Ranking minibinder variants against a bS18 acetyltransferase

The target is [ribosomal protein bS18]-alanine N-acetyltransferase from Clostridia.

Target sequence: MKTEIFPMGEEHLDSLAELEKICFSQPWSRQALADELENDSAFFFVAETDGEVSGYVGLIITAGQSYITNIAVFPKFRRMGIAKMLFERLFSIAEKCDLEFISLEVRPSNYNAISLYKSLGFEEIGLRKRFYRNPTEDALIMTKTFWRNGIYE

Starting minibinder: MLSHPEKVEKVLERVVEKYNEKFNKDFLKDIASRNQKQAKKFIKEEFKKEGIEVDVVKMRPGAYVIFVFKDGRKFRLFINNDGDDISDVEEI

Structure prediction before any mutation:
């Protein structure tokens, strides 16, 4: 199996809209994904495995900081390291752009995602009350820090 | 006089009122949902008049709204997906 990472393009939107419907009860629409193609703050990447869209990630960079807004892998491609490859592309961007951190939110009940994020160097830094609905759940805020004031010598 | 969080709250109240009147819509619902583009443009323009830069990050669910003051201090609030719950303004 061969997986490659590409910037998101128009050609990916139908497959990503399908992925959204598979993974989420309130999926992003095709148009919401298309709008990010014109967003100068947005950095979206798509994994293609053996010529098929297998997953994607979306990053918004603002104010020297960044937020993961989207991450999904098609069920048949899970546990093949695709999410890790997508994150590694974001880490390359964080270095190139000198970002302070990448932040994400995750349900505390999503142990598998939390385990993955910890393995990638994300740390738990707080909670956001009532972040999720259906069901209502707090969000665990996890952050991977690249630099900050007071960096050691 | 006003702290940075109090300034954000005051200007945001004005944004909500003006947007809802102008477009006959619900700003808090729009900014957190699929109508974000118009709401994002509107809030950015209104806060710019106060010397405050704004960006909006659509999350799953809801949205963060990020404020950067002239002194470089940065603040964030969260608006839930239905637009009926707003977090406190937090310094980041």
């Amino acid at each position: 199996m061969k997986t490659e990472i590409f910037p998101m393009g128009e050609e990916h939107l139908d497959s990503l809209a399908e992925l959204e419907k598979i993974c989420f009860s309130q999926p992003w629409s095709r148009q919401a994904l298309a709008d990010e193609l014109e967003n100068d703050s947005a950095f979206f990447f798509v994994a293609e495995t053996d010529g098929e869209v297998s997953g994607y990630v979306g990053l918004i960079i603002t104010a020297g900081q960044s937020y993961i807004t989207n991450i999904a892998v098609f069920p048949k491609f899970r546990r093949m390291g695709i999410a890790k490859m997508l994150f590694e592309r974001l880490f390359s961007i964080a270095e190139k752009c000198d970002l302070e951190f990448i932040s994400l939110e995750v349900r505390p009940s999503n142990y598998n995602a939390i385990s993955l994020y910890k393995s990638l160097g994300f740390e738990e830094i707080g909670l956001r009350k009532r972040f999720y609905r259906n069901p209502t759940e707090d969000a665990l805020i996890m952050t991977k820090t690249f630099w900050r004031n007071g960096i050691y010598e | 006089m006003l702290s940075h969080p109090e300034k954000v709250e005051k200007v945001l109240e004005r944004v909500v009122e003006k947007y809802n009147e102008k477009f006959n819509k619900d700003f808090l619902k729009d900014i957190a949902s699929r109508n974000q583009k118009q709401a994002k443009k509107f809030i950015k323009e209104e806060f710019k008049k106060e010397g405050i830069e704004v960006d909006v990050v659509k999350m799953r669910p809801g949205a963060y709204v990020i404020f950067v003051f002239k002194d470089g201090r940065k603040f964030r609030l969260f608006i839930n997906n239905d637009g009926d719950d707003i977090s406190d303004v937090e310094e980041i």

All structures here are computer models, and every effect on binding is predicted from them rather than measured.

Candidate 1. How does Arg60Glu + Tyr64Gln compare with the starting binder, our current lead? Prediction: it ranks far lower and is set aside. In the lead, loop residue Arg60 forms a salt bridge with target Glu20 and rests against Phe24. Binder Tyr64, on the second strand, lies against target Tyr67 and hydrogen-bonds to Glu105 and Arg128. The variant cannot be placed reliably, so its contacts are unknown. An acid near target Glu20 could be repelled, but either substitution might cause the loss.

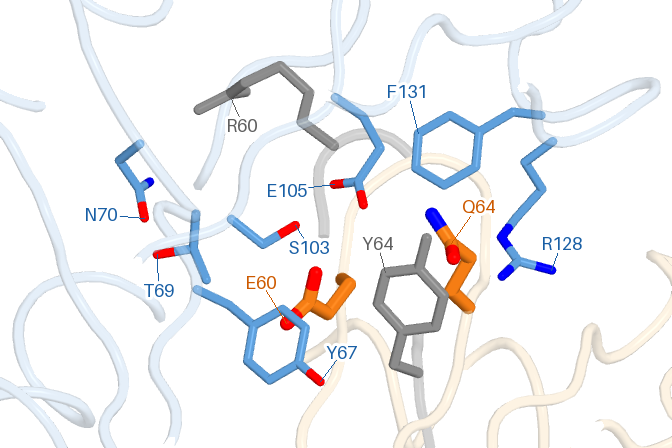
Arg60Glu + Tyr64Gln is overlaid on the earlier pose, with old side chains gray, new ones orange, and target residues, including Tyr67, Glu105 and Arg128, blue. In every panel, a dashed line is a polar contact in that particular model; a bond that most other predictions lack is treated as absent in the text.

Candidate 2. What does Glu90Ala do, near the binder's C-terminus? Prediction: the ranking hardly moves, and Glu90 stays. The glutamate pairs with target Arg128, whereas alanine makes no lasting contact. This salt bridge seems to add little, as often happens when water competes for the charges.

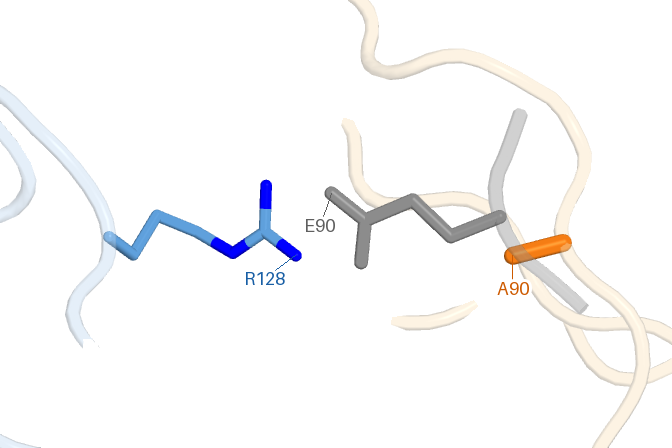
Glu90Ala is shown with target Arg128.

Candidate 3. Where would you place Lys40Arg + Tyr64Ala? Prediction: about level with the current lead, which is retained. On the binder's third helix, Arg40 grazes target Asp35 and Glu36, where lysine had no stable partner. Ala64 gives up the tyrosine's contacts with target Tyr67, Glu105 and Arg128. Elsewhere, binder Arg34 meets target Trp28, binder Ile66 shifts from target Tyr67 to Gln65, and binder Arg76 hydrogen-bonds to that same glutamine. These adjustments may offset the missing ring.

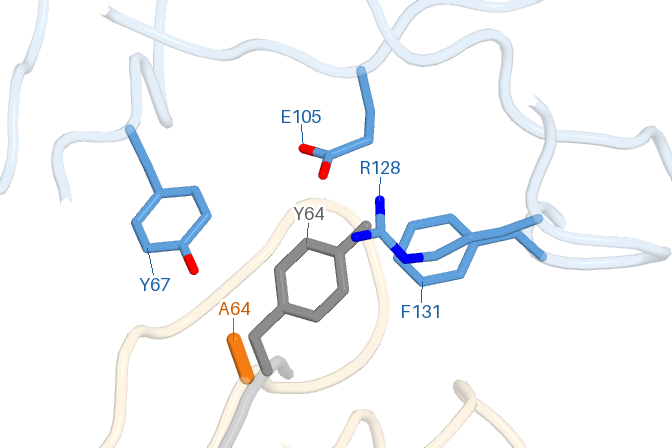
Tyr64Ala is shown with target Tyr67, Glu105, Arg128 and Phe131.

Candidate 4. What follows from changing neighbouring loop residues with Arg60Glu + Pro61Val? Prediction: the candidate ranks lower and is dropped. The substitutions remove both the arginine that pairs with target Glu20 and the proline that sits against target Phe131 and Tyr132. No dependable bound arrangement emerges. Charge repulsion and a looser loop are both plausible causes, and this pair cannot separate them.

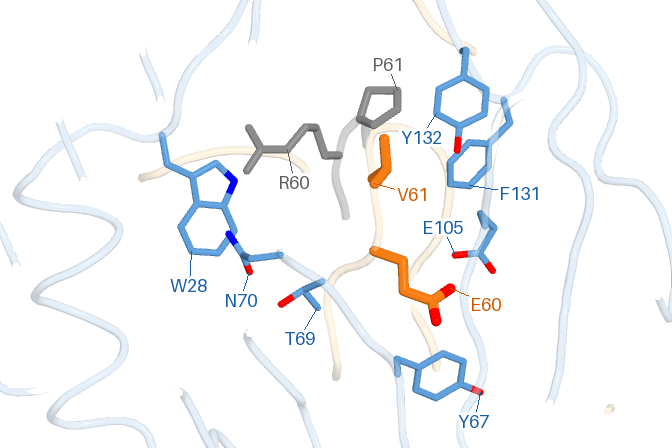
Arg60Glu + Pro61Val is overlaid on the earlier pose, near target Trp28, Phe131 and Tyr132.

Candidate 5. How does the binder respond to Arg34Asn, in another loop? Prediction: computed affinity rises sharply, and this becomes the current lead. Arg34 has no persistent partner in the starting design. Asn34 hydrogen-bonds to the backbone of target Pro27 and Ser29 and nestles against Trp28, Ser29 and Ala32. Binder Lys58 also gains contact with target Ala32. A short amide can donate and accept hydrogen bonds with little flexibility to lose, which probably suits this stretch of exposed backbone.

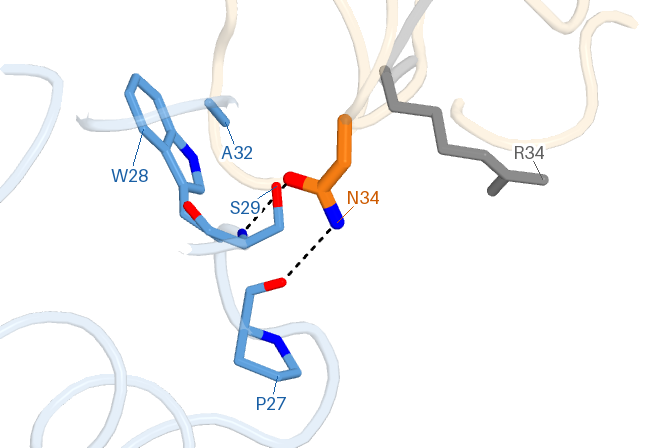
Arg34Asn is shown with target Pro27, Trp28, Ser29 and Ala32.

Candidate 6. What happens when Arg60Trp introduces an aromatic ring? Prediction: it ranks far lower, so the current lead stands. Arg60 pairs with target Glu20, touches Phe24 and hydrogen-bonds to the backbone of Gln26. With tryptophan, the binder's placement is uncertain. Despite the aromatic target residues nearby, a rigid, bulky ring may be unable to fit while satisfying those polar partners.

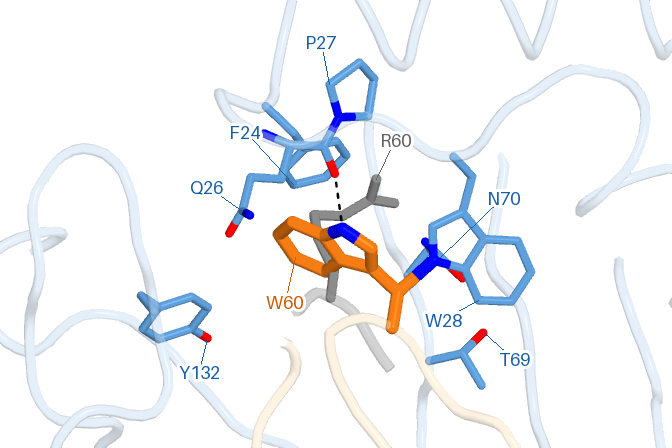
Arg60Trp is shown with target Phe24, Gln26, Trp28 and Asn70.

Candidate 7. And what about a neutral amide there, Arg60Gln? Prediction: it ranks higher and takes over as the current lead. The salt bridge to target Glu20 becomes a hydrogen bond, while the contacts with Phe24 and the Gln26 backbone persist. Binder Gln60 also touches target Trp28 and Asn70, and its backbone bonds to that of target Thr69. Elsewhere, binder Met59 gains a backbone hydrogen bond with target Trp28, binder Pro61 meets target Gln26, and binder Lys37 pairs with target Asp35. The shorter polar side chain appears to let the whole loop sit more snugly.

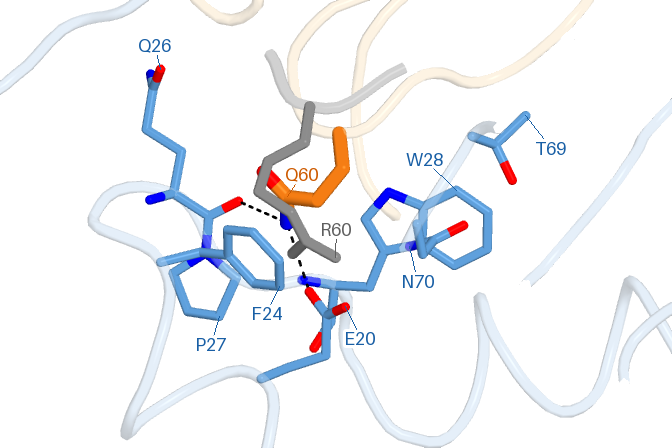
Arg60Gln is shown with target Glu20, Phe24, Gln26, Trp28, Thr69 and Asn70.

Candidate 8. How does Arg76Val fare on the binder's third strand? Prediction: modelled affinity is essentially unchanged, and the substitution is not kept. Arg76 hydrogen-bonds to target Tyr67 but lies near the like charge of target Arg128. Valine only brushes that tyrosine. Losing a bond and relieving a repulsion may roughly cancel.

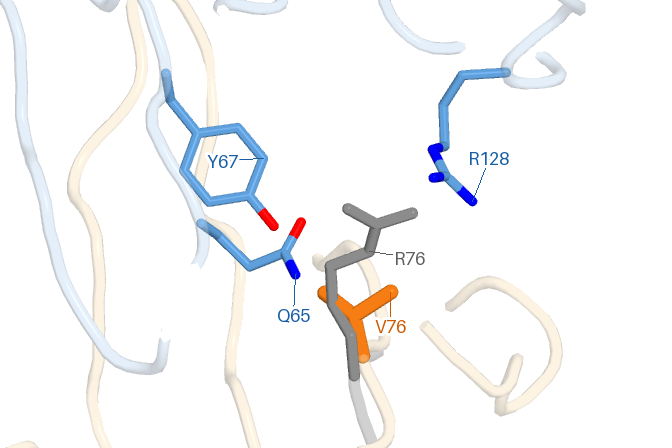
Arg76Val is shown with target Gln65, Tyr67 and Arg128.

Candidate 9. What would you expect of Phe78Met, further along that strand? Prediction: it ranks lower, and Phe78 remains. The ring lies against target Arg128 and Phe131, whereas methionine keeps only the arginine. Binder Tyr64 also loses target Arg128, and binder Pro61 loses target Gln26. New contacts from binder Asn80 to target Phe131 and binder Asp85 to target Arg128 apparently do not compensate. A flat ring may match these flat target groups better than a flexible chain does.

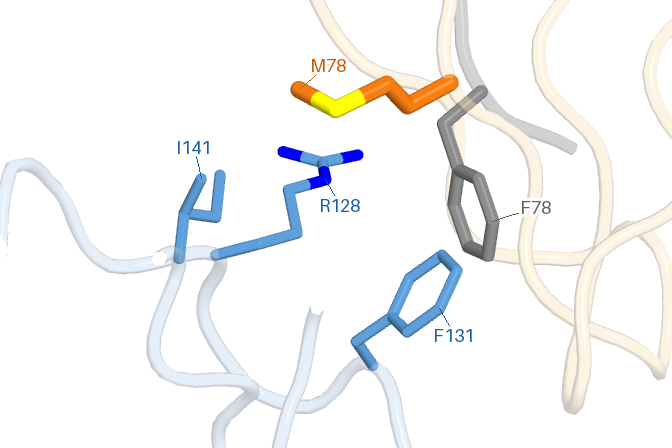
Phe78Met is shown with target Arg128, Phe131 and Ile141.

Candidate 10. Where does Asn34Met + Val68Ile land? Prediction: far lower in the ranking, and neither substitution is carried forward. In the current lead, Asn34 bonds to the backbone of target Pro27 and Ser29, while Val68, on the second strand, only skims target Ala63. The variant yields no trustworthy complex. Methionine's side chain cannot reproduce the amide's hydrogen bonds, making it the likelier cause, although its effect is not isolated.

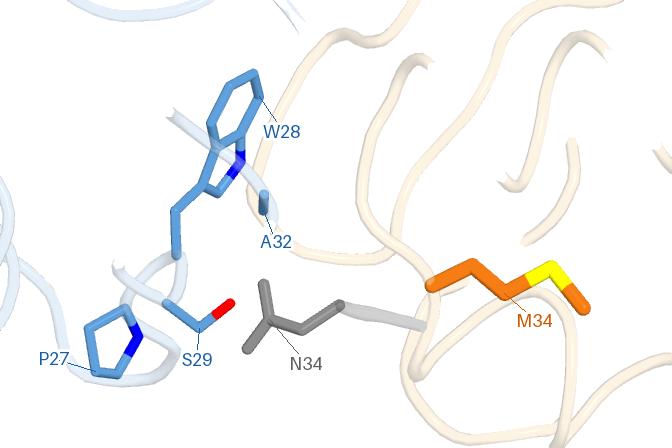
Asn34Met is overlaid on the earlier pose, beside target Pro27, Trp28, Ser29 and Ala32.

Candidate 11. What does Gln60Leu do, with a nonpolar side chain of similar size? Prediction: expected affinity falls steeply, so Gln60 stays. Glutamine hydrogen-bonds to target Glu20 and the Gln26 backbone while lying against Phe24, Trp28 and Asn70. The leucine variant cannot be positioned with confidence. Its side chain offers no hydrogen bonds, which suggests that filling this space is not enough.

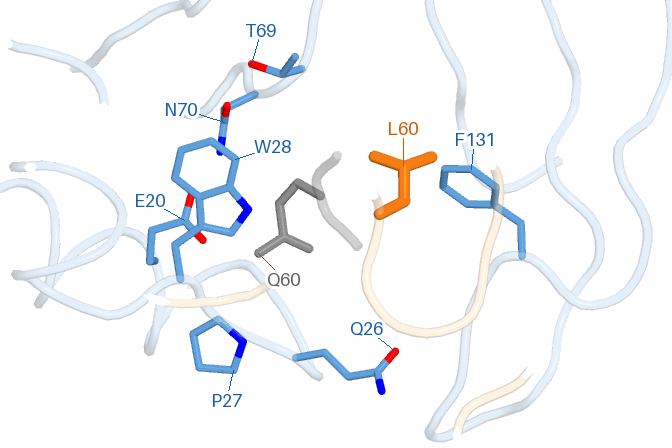
Gln60Leu is overlaid on the earlier pose, near target Glu20, Gln26, Trp28 and Asn70.

Candidate 12. What is the effect of Asp84Asn, which keeps a loop residue's shape but neutralizes it? Prediction: the variant ranks lower and is not adopted. Asp84 forms a salt bridge with target Arg133, which asparagine scarcely reaches. Binder Val57 also loses contact with target Tyr67. The negative charge seems to matter more here than at binder position 90.

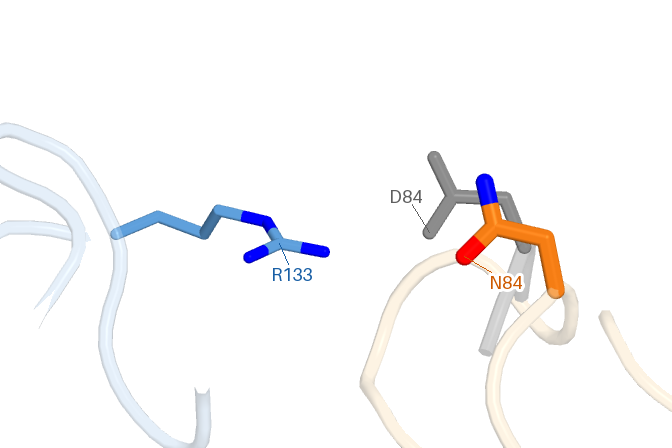
Asp84Asn is shown with target Arg133.

Candidate 13. How does the branched side chain of Phe78Leu compare? Prediction: computed affinity falls, leaving the current lead in place. Leucine touches target Arg128 and Phe131, just as phenylalanine does, though binder Pro61 loses target Gln26. The local contacts do not explain the drop. Taken with Phe78Met, it suggests a preference for an aromatic face.

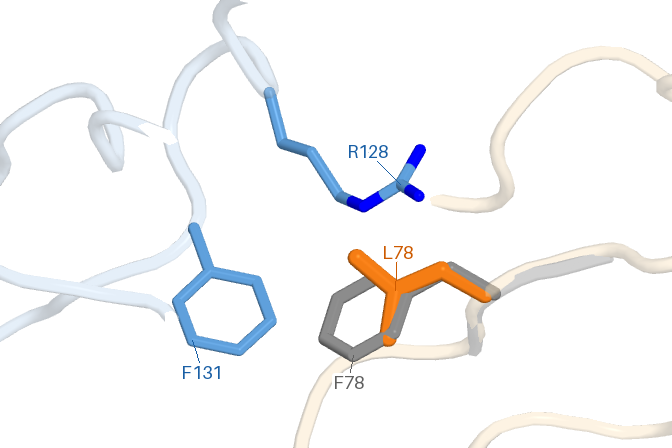
Phe78Leu is shown with target Arg128 and Phe131.

Candidate 14. What comes of Ser33Gly + Asp55His? Prediction: the pair ranks higher, and both substitutions enter the current lead. Binder loop position 33 makes no sustained target contact before or after. On the first strand, His55 preserves aspartate's hydrogen bond to target Thr62, but leans against Ala63 instead of Thr62. Binder Ile66 gains contact with target Gln65, while binder Lys74 stops resting against target Ala63. Histidine may fit this edge better, or glycine may ease the loop beside binder Asn34; neither can be credited alone.

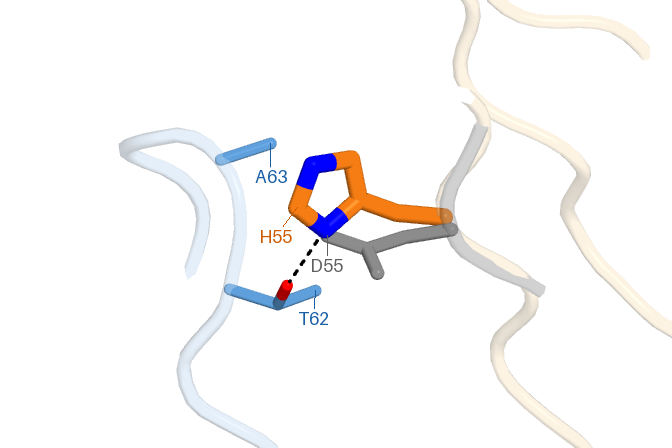
Asp55His is shown with target Thr62 and Ala63.

Candidate 15. What happens when Arg76Glu reverses a charge? Prediction: it ranks about the same, and Arg76 is retained. Glutamate keeps the hydrogen bond to target Tyr67 and replaces the like-charge encounter with target Arg128 by a salt bridge. The contacts look better, so they do not account for the tie. With valine also tolerated, this position seems to have little influence.

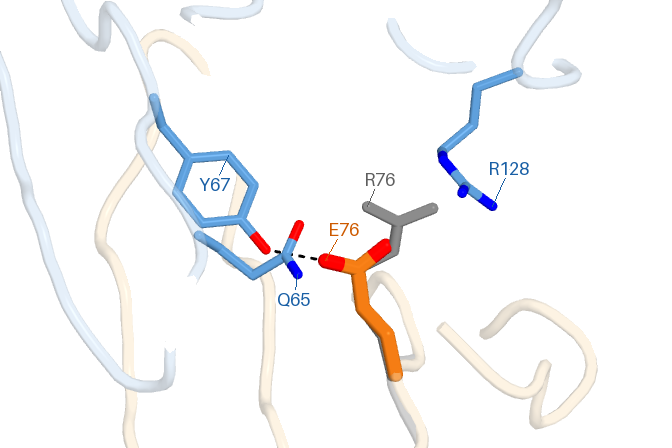
Arg76Glu is shown with target Gln65, Tyr67 and Arg128.

Candidate 16. How does Gln60Arg behave in the current lead? Prediction: it ranks lower, and glutamine is kept. Arginine restores the salt bridge with target Glu20 and still touches Phe24 and Trp28, but loses Asn70 and the backbone bonds to Gln26 and Thr69. Binder Met59 also parts from target Tyr67, and binder Asp82 loses its hydrogen bond to target Gln26. As in candidate 7, a close-fitting polar network appears to be worth more than the charge pair.

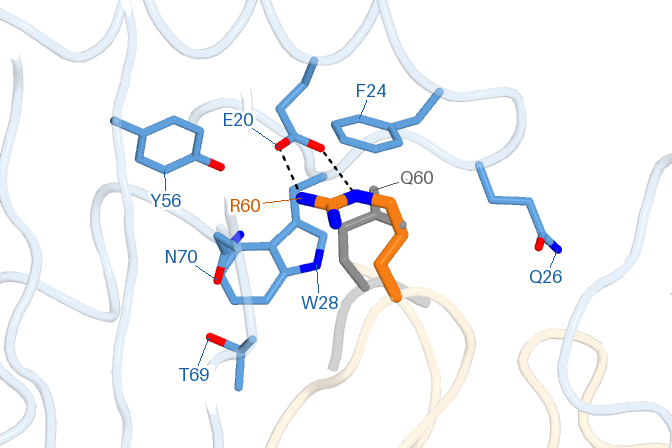
Gln60Arg is shown with target Glu20, Phe24, Gln26, Trp28, Thr69 and Asn70.

The best design overall is candidate 14, which carries Ser33Gly + Arg34Asn + Asp55His + Arg60Gln and ranks far higher than the start.

Final sequence: MLSHPEKVEKVLERVVEKYNEKFNKDFLKDIAGNNQKQAKKFIKEEFKKEGIEVHVVKMQPGAYVIFVFKDGRKFRLFINNDGDDISDVEEI

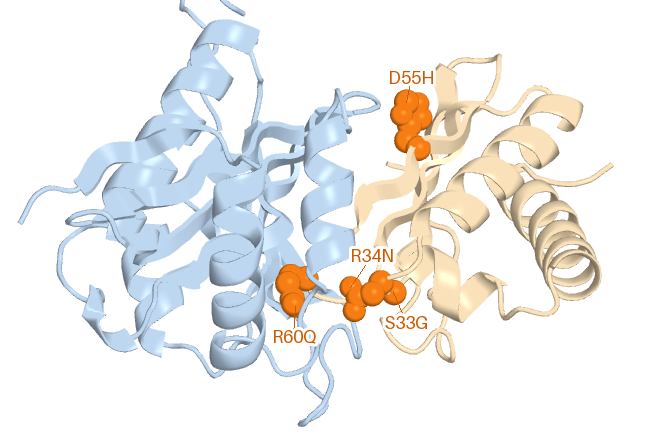
The whole final complex shows the target in pale blue and the binder in pale orange, with side chains that differ from the start as orange spheres.

What, then, does this target want from a binder? The predictions chiefly favor neutral amides that hydrogen-bond to the backbone of its Gln26 to Ser29 loop: asparagine at binder position 34, and glutamine at 60, which also reaches target Glu20, Thr69 and Asn70. They favor an aromatic ring at binder position 78 against target Arg128 and Phe131, and an acid at 84 facing target Arg133. Binder Gly33 and His55 are favored as a pair, with the histidine beside target Thr62 and Ala63.

The predictions leave more freedom at binder positions 76 and 90, and tolerate Tyr64Ala at least alongside Lys40Arg. They argue against tryptophan or leucine at 60 and, less strongly, arginine, as well as against methionine or leucine at 78 and asparagine at 84. Glutamate at 60 and methionine at 34 are suspect, though seen only with other substitutions. An added salt bridge is not by itself a reason to expect tighter binding.